Mutations in a minibinder designed against a WbqC family protein

Target, a WbqC family protein from a Calditrichota bacterium (possibly a single domain of it): MSTFAASPPHYLPGIDFFYKMSRAQQFVIADDLIYRDKGRVNRTLIKNASGMQWLTVPVRHRRSERQWIRDVRIDTSRHWGQKHRKTLEVNYRYSPYFEYYVDAFAKIYEREWRYLLDLDLALIGLIRKALAITVPLQRSSSLDLAEGASEKIIDLAGKIGAGRYLASPEDANFLDPSRFQEAGVGLVYSDFHPRPYRQQFGDFMPGLSIVDLLFNEGPEAKWILLESEKE

Starting binder, 81 residues: SEEEQRARIRERAESLARPFEETEALFASGDRSLIGRIKRLLDHLQYYTERLAAMVPPDDLETQRALSELGAAIADLKARV

This is the structural model for those sequences.
């Protein structure tokens, strides 16, 4: 039975994002959802000496505006890329593997990015390569999907030939299990559980971007990711 | 399964060799500004070499030997840094 997962694109996503990706045979970037402020599409959490810090990509979006994620534009009047690179350097330069990855990230940040989705996908591509995650990716916007939370995912399953959906736990609020049962599509939930790993600035802090794991653990990051299941 | 777990431990142990070789190359470059980085990499490699050695089944002599040799190489380089 082929399992698929989906997520909106995230900027420098959390470990849970890549854990779910690693447990699927197909992964769908849901770029045909409405953009919401204060989510994870344009921002992520990293660690500094004082705790958690947001890195936020500035976007051209107003709260009253209904705008699809694939259409969100980066505010190119801001020098956000240089700022993000400097912030990562300041907080991670003493991490054992920062220098292993910094040049590859720099190449992405040096480009001019018009659309938020394109930036997110480039970074996801770099990171999944570093984690040896080879699951096929595709975009939901290419598939002309039905409306509705459960209905959209069930339609997606049919169009990509998958029999089981791997959901994030928080998606239980939107999904109707009886609809999945009726359609013959399995519904299971990610069992991701944060696994402590060595970090800068003191005690382990869960909920950070995957880059915290990658810069601190390097080649071991993929094993920590794969072992991050609930026991 | 036990077989899958053994294979995963072996693969993980084997994956430590390349980062160590790269750390050796940094030391061999003679660039003294890299000493702090080299020390942090060696501490990281030592930690995982010791953890994995404790996880390897006693009857996997090949993996036990590989980790023992790597641990000795790490200790030797740490003493020279």
């Amino acid at each position: 039975m082929s399992t698929f997962a989906a997520s909106p694109p995230h900027y420098l996503p959390g470990i849970d994002f890549f854990y779910k990706m690693s447990r699927a045979q197909q992964f769908v970037i849901a770029d045909d959802l409405i953009y919401r402020d204060k989510g994870r599409v344009n921002r992520t959490l990293i660690k500094n000496a004082s705790g958690m810090q947001w890195l936020t990509v500035p976007v051209r979006h107003r709260r009253s505006e209904r705008q699809w994620i694939r259409d969100v534009r980066i505010d190119t009047s801001r020098h956000w890329g240089q700022k993000h690179r400097k912030t990562l350097e300041v907080n991670y330069r003493y991490s054992p593997y920062f220098e292993y990855y910094v040049d590859a990230f720099a190449k992405i940040y040096e480009r001019e990015w018009r659309y938020l989705l394109d930036l997110d996908l480039a970074l996801i591509g770099l990171i999944r390569k570093a984690l040896a995650i080879t699951v096929p990716l595709q975009r939901s916007s290419s598939l002309d999907l039905a409306e509705g939370a459960s209905e959209k995912i069930i339609d997606l399953a049919g169009k990509i030939g998958a029999g089981r959906y791997l959901a994030s736990p928080e998606d239980a609020n939107f999904l109707d299990p009886s609809r999945f049962q009726e359609a013959g599509v399995g519904l299971v939930y990610s069992d991701f559980h944060p696994r402590p790993y060595r970090q800068q600035f003191g005690d382990f802090m869960p909920g950070l971007s995957i880059v915290d794991l990658l810069f601190n653990e390097g080649p071991e990051a993929k094993w920590i990711l794969l072992e991050s299941e609930k026991e | 399964s036990e077989e899958e777990q053994r294979a995963r431990i072996r693969e993980r142990a084997e994956s430590l060799a390349r980062p160590f070789e790269e750390t050796e190359a940094l030391f061999a470059s003679g660039d003294r500004s890299l000493i702090g980085r080299i020390k942090r990499l060696l501490d990281h490699l030592q930690y995982y070499t010791e953890r994995l050695a404790a996880m390897v089944p006693p009857d996997d002599l090949e993996t036990q030997r590989a980790l023992s040799e790597l641990g000795a190489a790490i200790a030797d380089l740490k003493a020279r840094v």

The site on the target combines an aromatic stretch (Y94, P96, Y97, E99 and Y100), an acidic helical stretch (N216, E217, P219, E220, K222, W223 and E227) and the loop residue R198. The binder meets it with helices 1 and 2. All structures and effects on binding described here are computational judgments of a predicted interface, not measurements. Each variant mutates the baseline, the best binder so far, and is compared with it.

Variant 1. S15->Y puts a large aromatic ring on helix 1, where the serine only grazes target E220 and W223. The modelled interaction gets weaker. Y15 does pack against target K222 and W223, so the added contact does not account for the result; the ring may be awkward to fit into a space that held a serine.

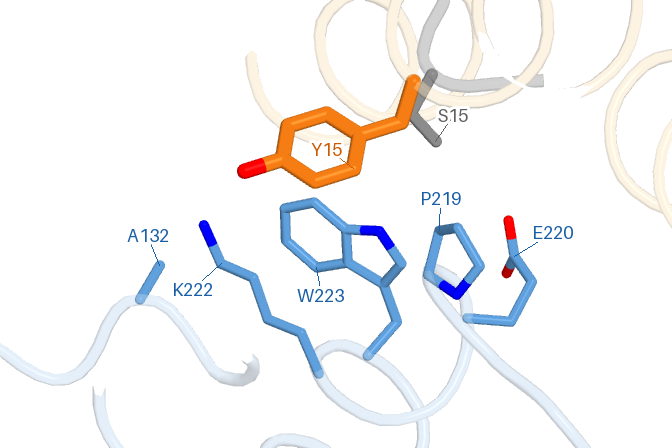
S15->Y near target P219, E220, K222 and W223, with the old side chain in gray, the new one in orange and target residues in blue. In every panel, a dashed line is a polar contact in that particular model; some don't hold up in repeat predictions, and the text doesn't count them.

Variant 2. R12->Y replaces a helix 1 arginine that forms salt bridges with target E220 and E227 and lies against W223. Predicted affinity is much lower, and the binder has no reliable placement on the target. Tyrosine could still lie against a tryptophan but offers the glutamates no positive charge, which suggests that the salt bridges are an important anchor.

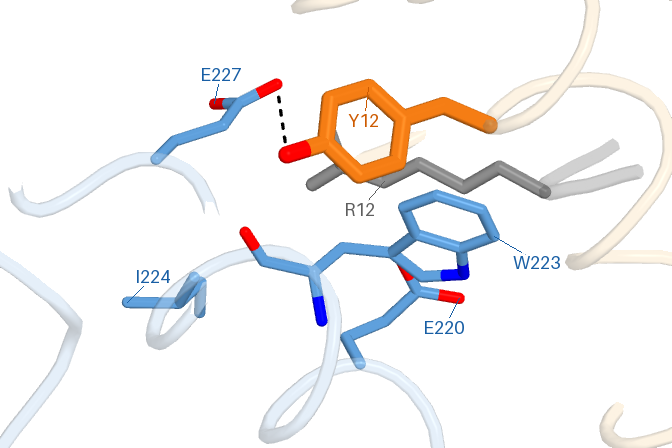
R12->Y with target E220, W223, I224 and E227.

Variant 3. R40->K keeps the charge of a helix 2 residue that packs against target Y94 and hydrogen bonds to its backbone. The mutation is predicted to be harmful. K40 retains the hydrogen bond but loses the packing, probably because its small amino group cannot cover a surface as the flat guanidinium group of arginine does.

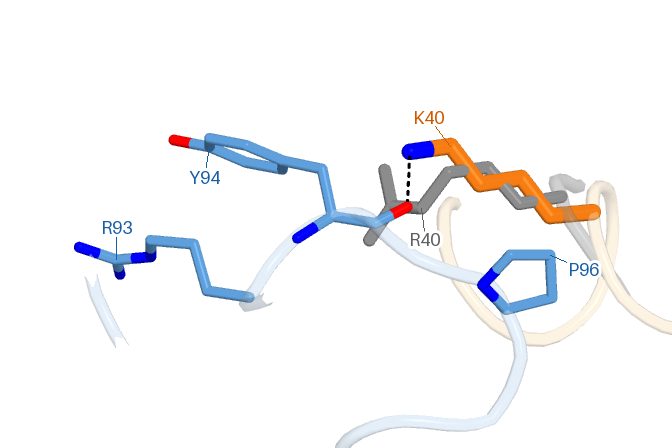
R40->K with target R93, Y94 and P96.

Variant 4. L41->F enlarges a helix 2 leucine that rests on target P96 and Y97. This is predicted to be highly damaging, and the position of the binder becomes uncertain. Both side chains are hydrophobic, so shape is the likely cause: a rigid ring may not fit where the branched leucine does.

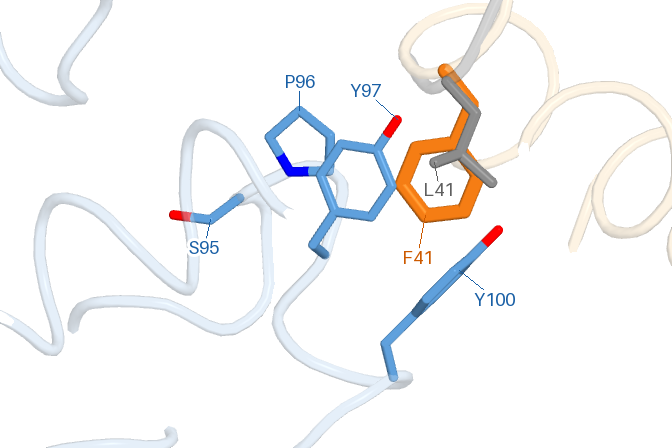
L41->F, overlaid on the baseline pose, with target S95, P96, Y97 and Y100.

Variant 5. E11->Y exchanges a helix 1 glutamate that lies against target W223 for an aromatic residue. The change is expected to hurt binding. Y11 touches the same tryptophan and finds no new partner. The contacts give no clear explanation, although removing a negative charge near target K222 may contribute.

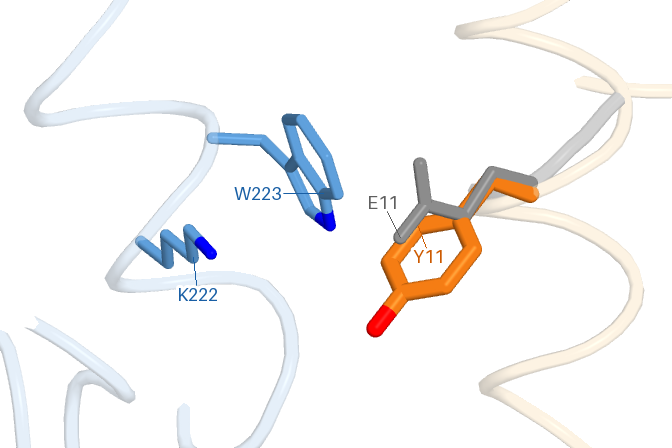
E11->Y with target K222 and W223.

Variant 6. R37->K shortens a basic side chain on helix 2 that packs against target E99. The modelled interaction gets far weaker, with no dependable binding arrangement. Since the charge is unchanged, the reach or broad tip of arginine may be what matters, though its modest contact hardly explains so large an effect.

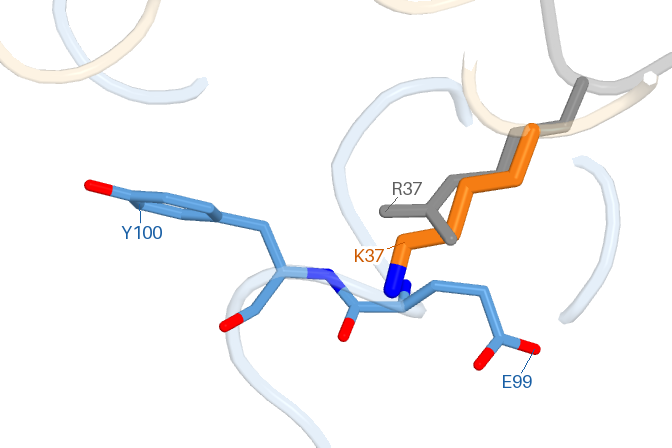
R37->K with target E99 and Y100.

Variant 7. E22->K reverses the charge of a helix 1 residue in contact with target Y100. Predicted affinity falls sharply, and the complex cannot be modelled with confidence. Glutamate can accept a hydrogen bond from a tyrosine hydroxyl and lysine cannot, which may be part of the cause.

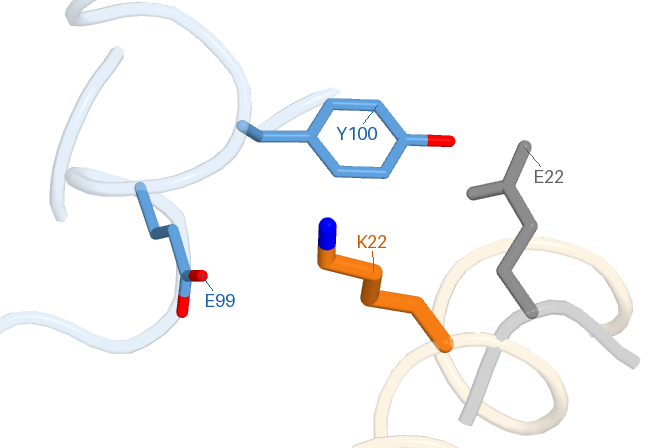
E22->K with target E99 and Y100.

Variant 8. R37->E places an acid where the binder's arginine meets target E99. The mutation is predicted to be very harmful and leaves the binding mode unresolved. Repulsion from E99 is plausible, but lysine also fares badly here, so the simpler inference is that both substitutes lack the length and shape of arginine.

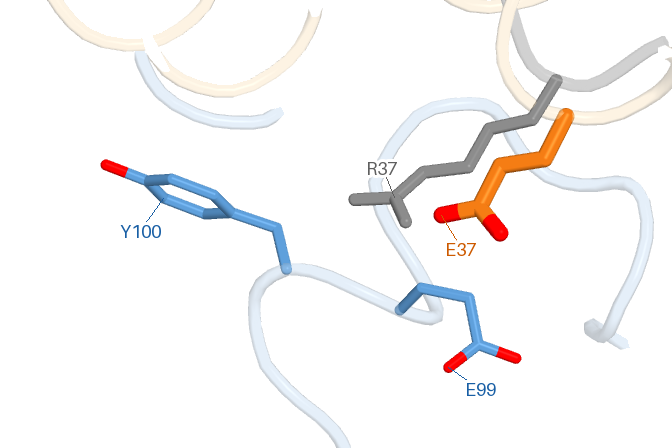
R37->E with target E99 and Y100.

Variant 9. R40->Y + Y48->R alters two positions on helix 2. R40 packs against target Y94 and bonds to its backbone, while Y48 hydrogen bonds to target E217 and lies against E217 and E220. Together the mutations are expected to hurt binding badly, and no convincing complex emerges. An arginine at 48 would seem to suit the nearby acids, and losing R40 may outweigh any such benefit, but the two effects cannot be separated.

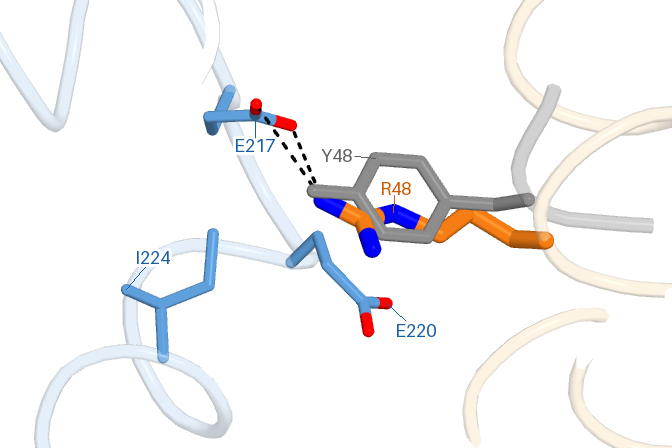
Y48->R, one of the two mutations, with target E217, E220 and I224.

Variant 10. Y48->Q substitutes a smaller, flexible amide for the tyrosine that contacts target E217 and E220. The modelled interaction gets stronger, and this variant becomes the baseline. Q48 hydrogen bonds to target Y97 and to both the side chain and backbone of E217, and it packs against Y97 and E220. Nearby, binder R51 gains salt bridges with E217 and E220. Binder H44 gives up target Y97 and gains a bond to the backbone of N216, while binder R40 loses its backbone bond to Y94. Glutamine can both donate and accept hydrogen bonds, and removing the ring probably lets this polar network settle around the target's acids.

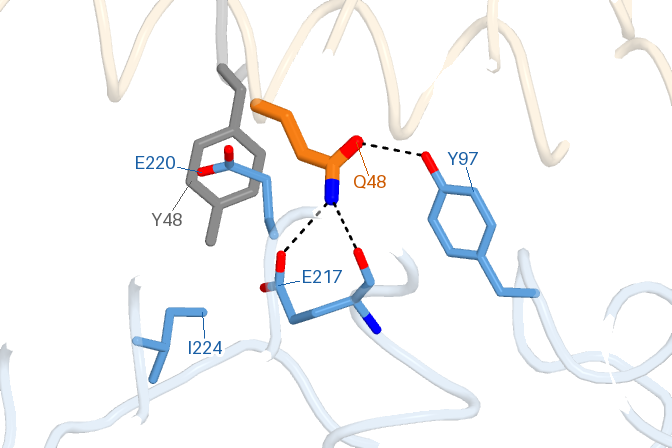
Y48->Q with target Y97, E217, E220 and I224.

Variant 11. H44->N changes a helix 2 histidine that now packs against target P96 and E217 and bonds to the backbone of N216. Predicted affinity is far lower, and the binder no longer docks in a credible way. Asparagine can mimic some of histidine's hydrogen bonding, but it is shorter and lacks the ring, so it probably cannot supply the bond and the packing together.

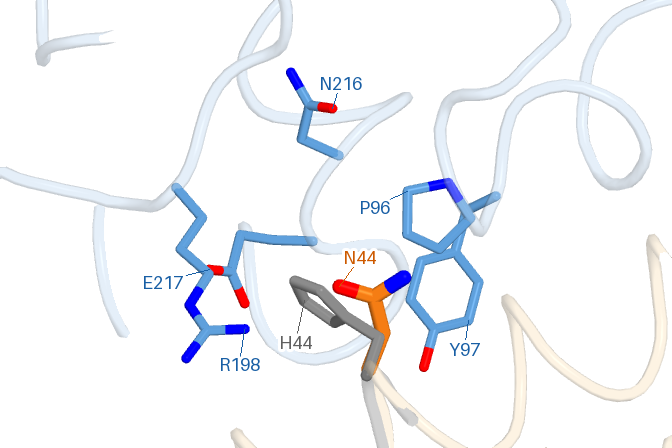
H44->N, overlaid on the baseline pose, with target P96, Y97, R198, N216 and E217.

Variant 12. R40->W + Y47->N replaces the helix 2 residues that lie against target Y94 and R198, respectively. The pair is predicted to be severely damaging, with no trustworthy model of the complex. Tryptophan brings bulk without charge, and asparagine removes a ring that can stack on arginine. Either could be responsible.

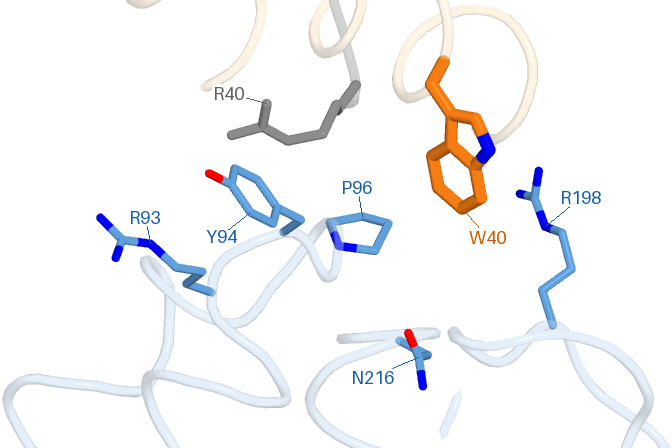
R40->W, one of the two mutations, with target R93, Y94, P96, R198 and N216.

Variant 13. E22->K + Q48->N changes a glutamate that now hydrogen bonds to target Y100 and shortens the glutamine that bonds to target Y97 and E217. The modelled interaction gets weaker. K22 still touches Y100 without the hydrogen bond, and N48 keeps only the packing against E220. Binder R51 loses its salt bridges, although binder H44 gains bonds to target Y97 and E217. Asparagine appears too short to hold the network together, but the paired mutations share the blame. The binder stays in place here, unlike with E22->K alone, so the cost of that lysine may depend on its background.

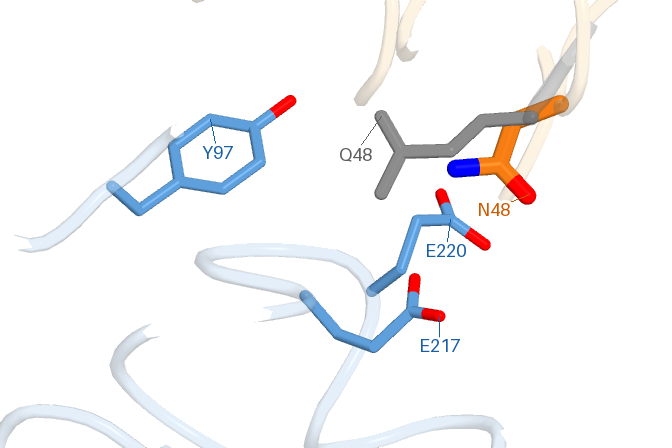
Q48->N, one of the two mutations, with target Y97, E217 and E220.

Variant 14. L16->I swaps a helix 1 leucine that touches target E220 for its isomer. The mutation is predicted to be advantageous and joins Q48 in the baseline. I16 makes the same contact, but neighboring binder S15 now packs against target P219 and hydrogen bonds to W223. The benefit seems indirect, perhaps because branching closer to the backbone subtly adjusts how helix 1 sits.

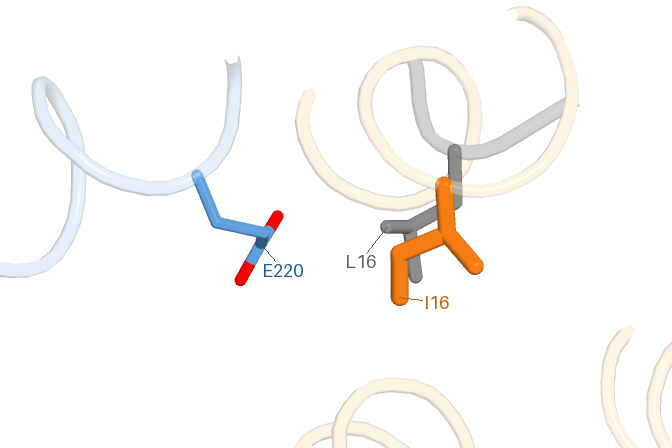
L16->I with target E220.

Variant 15. R8->S + R40->A truncates two arginines. R8, on helix 1, only brushes target W223 in this baseline, whereas R40 packs against target Y94 and again bonds to its backbone. Predicted affinity is much lower. S8 has no consistent partner, and A40 makes only faint contact with target P96. Binder E11 also loses a salt bridge that the baseline has with target K222, and binder P19 leaves target Y97. Given the earlier cost of R40->K, the loss of R40 is the likelier cause, though it is not isolated here.

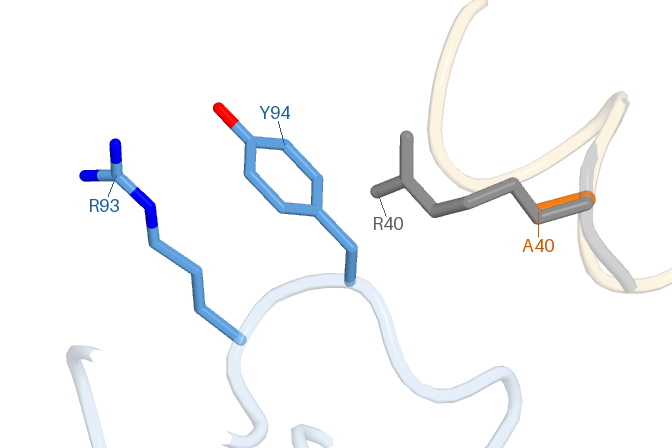
R40->A, one of the two mutations, with target R93 and Y94.

Variant 16. R8->Q + P19->V changes two helix 1 residues: the arginine at the edge of target W223 and a proline that packs against target Y97, Y100 and P219. The combination is predicted to be helpful and is carried forward. Q8 packs against W223, and V19 keeps Y97 and P219 but not Y100. The gain comes even though binder E11 loses its salt bridge with target K222 and binder S15 loses its contacts with P219 and W223. Valine restores the backbone hydrogen bond that proline denies a helix, and glutamine may sit better on the tryptophan, but neither mutation can be credited alone.

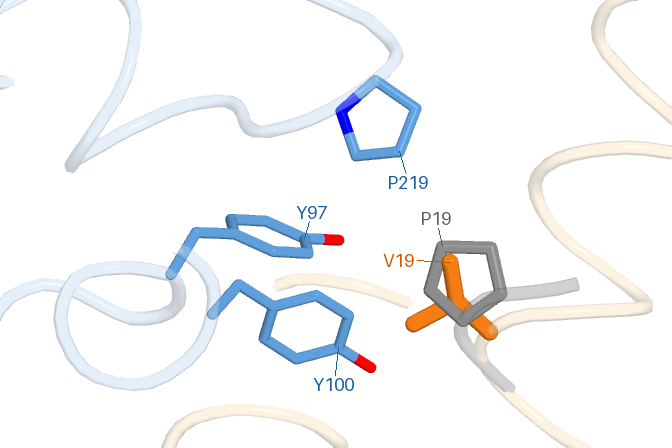
P19->V, one of the two mutations, with target Y97, Y100 and P219.

The best design overall is variant 16, which carries R8->Q + L16->I + P19->V + Y48->Q. Its interface is modelled with confidence, and its predicted affinity is much higher than that of the starting binder.

Final binder: SEEEQRAQIRERAESIARVFEETEALFASGDRSLIGRIKRLLDHLQYQTERLAAMVPPDDLETQRALSELGAAIADLKARV

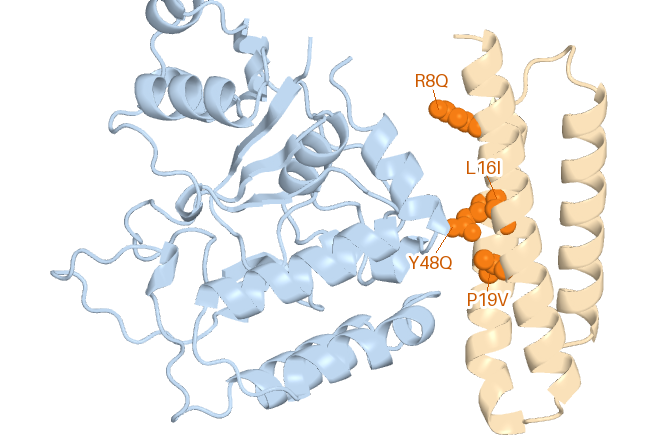
The whole final complex, with the target in pale blue, the binder in pale orange and side chains that differ from the start as orange spheres.

For this target, the predictions favor a binder that meets the acidic stretch with positive charges and hydrogen bonds of the right reach. Binder R12 pairs with target E220 and E227, and binder R51 with E217 and E220. Glutamine at 48 links target Y97 and E217, and histidine at 44 packs against P96 and E217 while bonding to the backbone of N216.

Along the aromatic stretch, the predictions favor arginines at binder positions 37 and 40, against target E99 and Y94, leucine at 41 against Y97 and Y100, and glutamate at 22 to bond with Y100. Binder Y47 covers target R198, although it is never tested alone. Helix 1 does best with isoleucine at 16 and with glutamine at 8 and valine at 19 taken together.

The changes predicted to hurt are new aromatic rings at binder positions 11, 12, 15 and 41, charge reversals at 22 and 37, and shorter look-alikes such as lysine at 37 or 40 and asparagine at 44. In these models, a close fit and well-placed polar groups count for more than added bulk.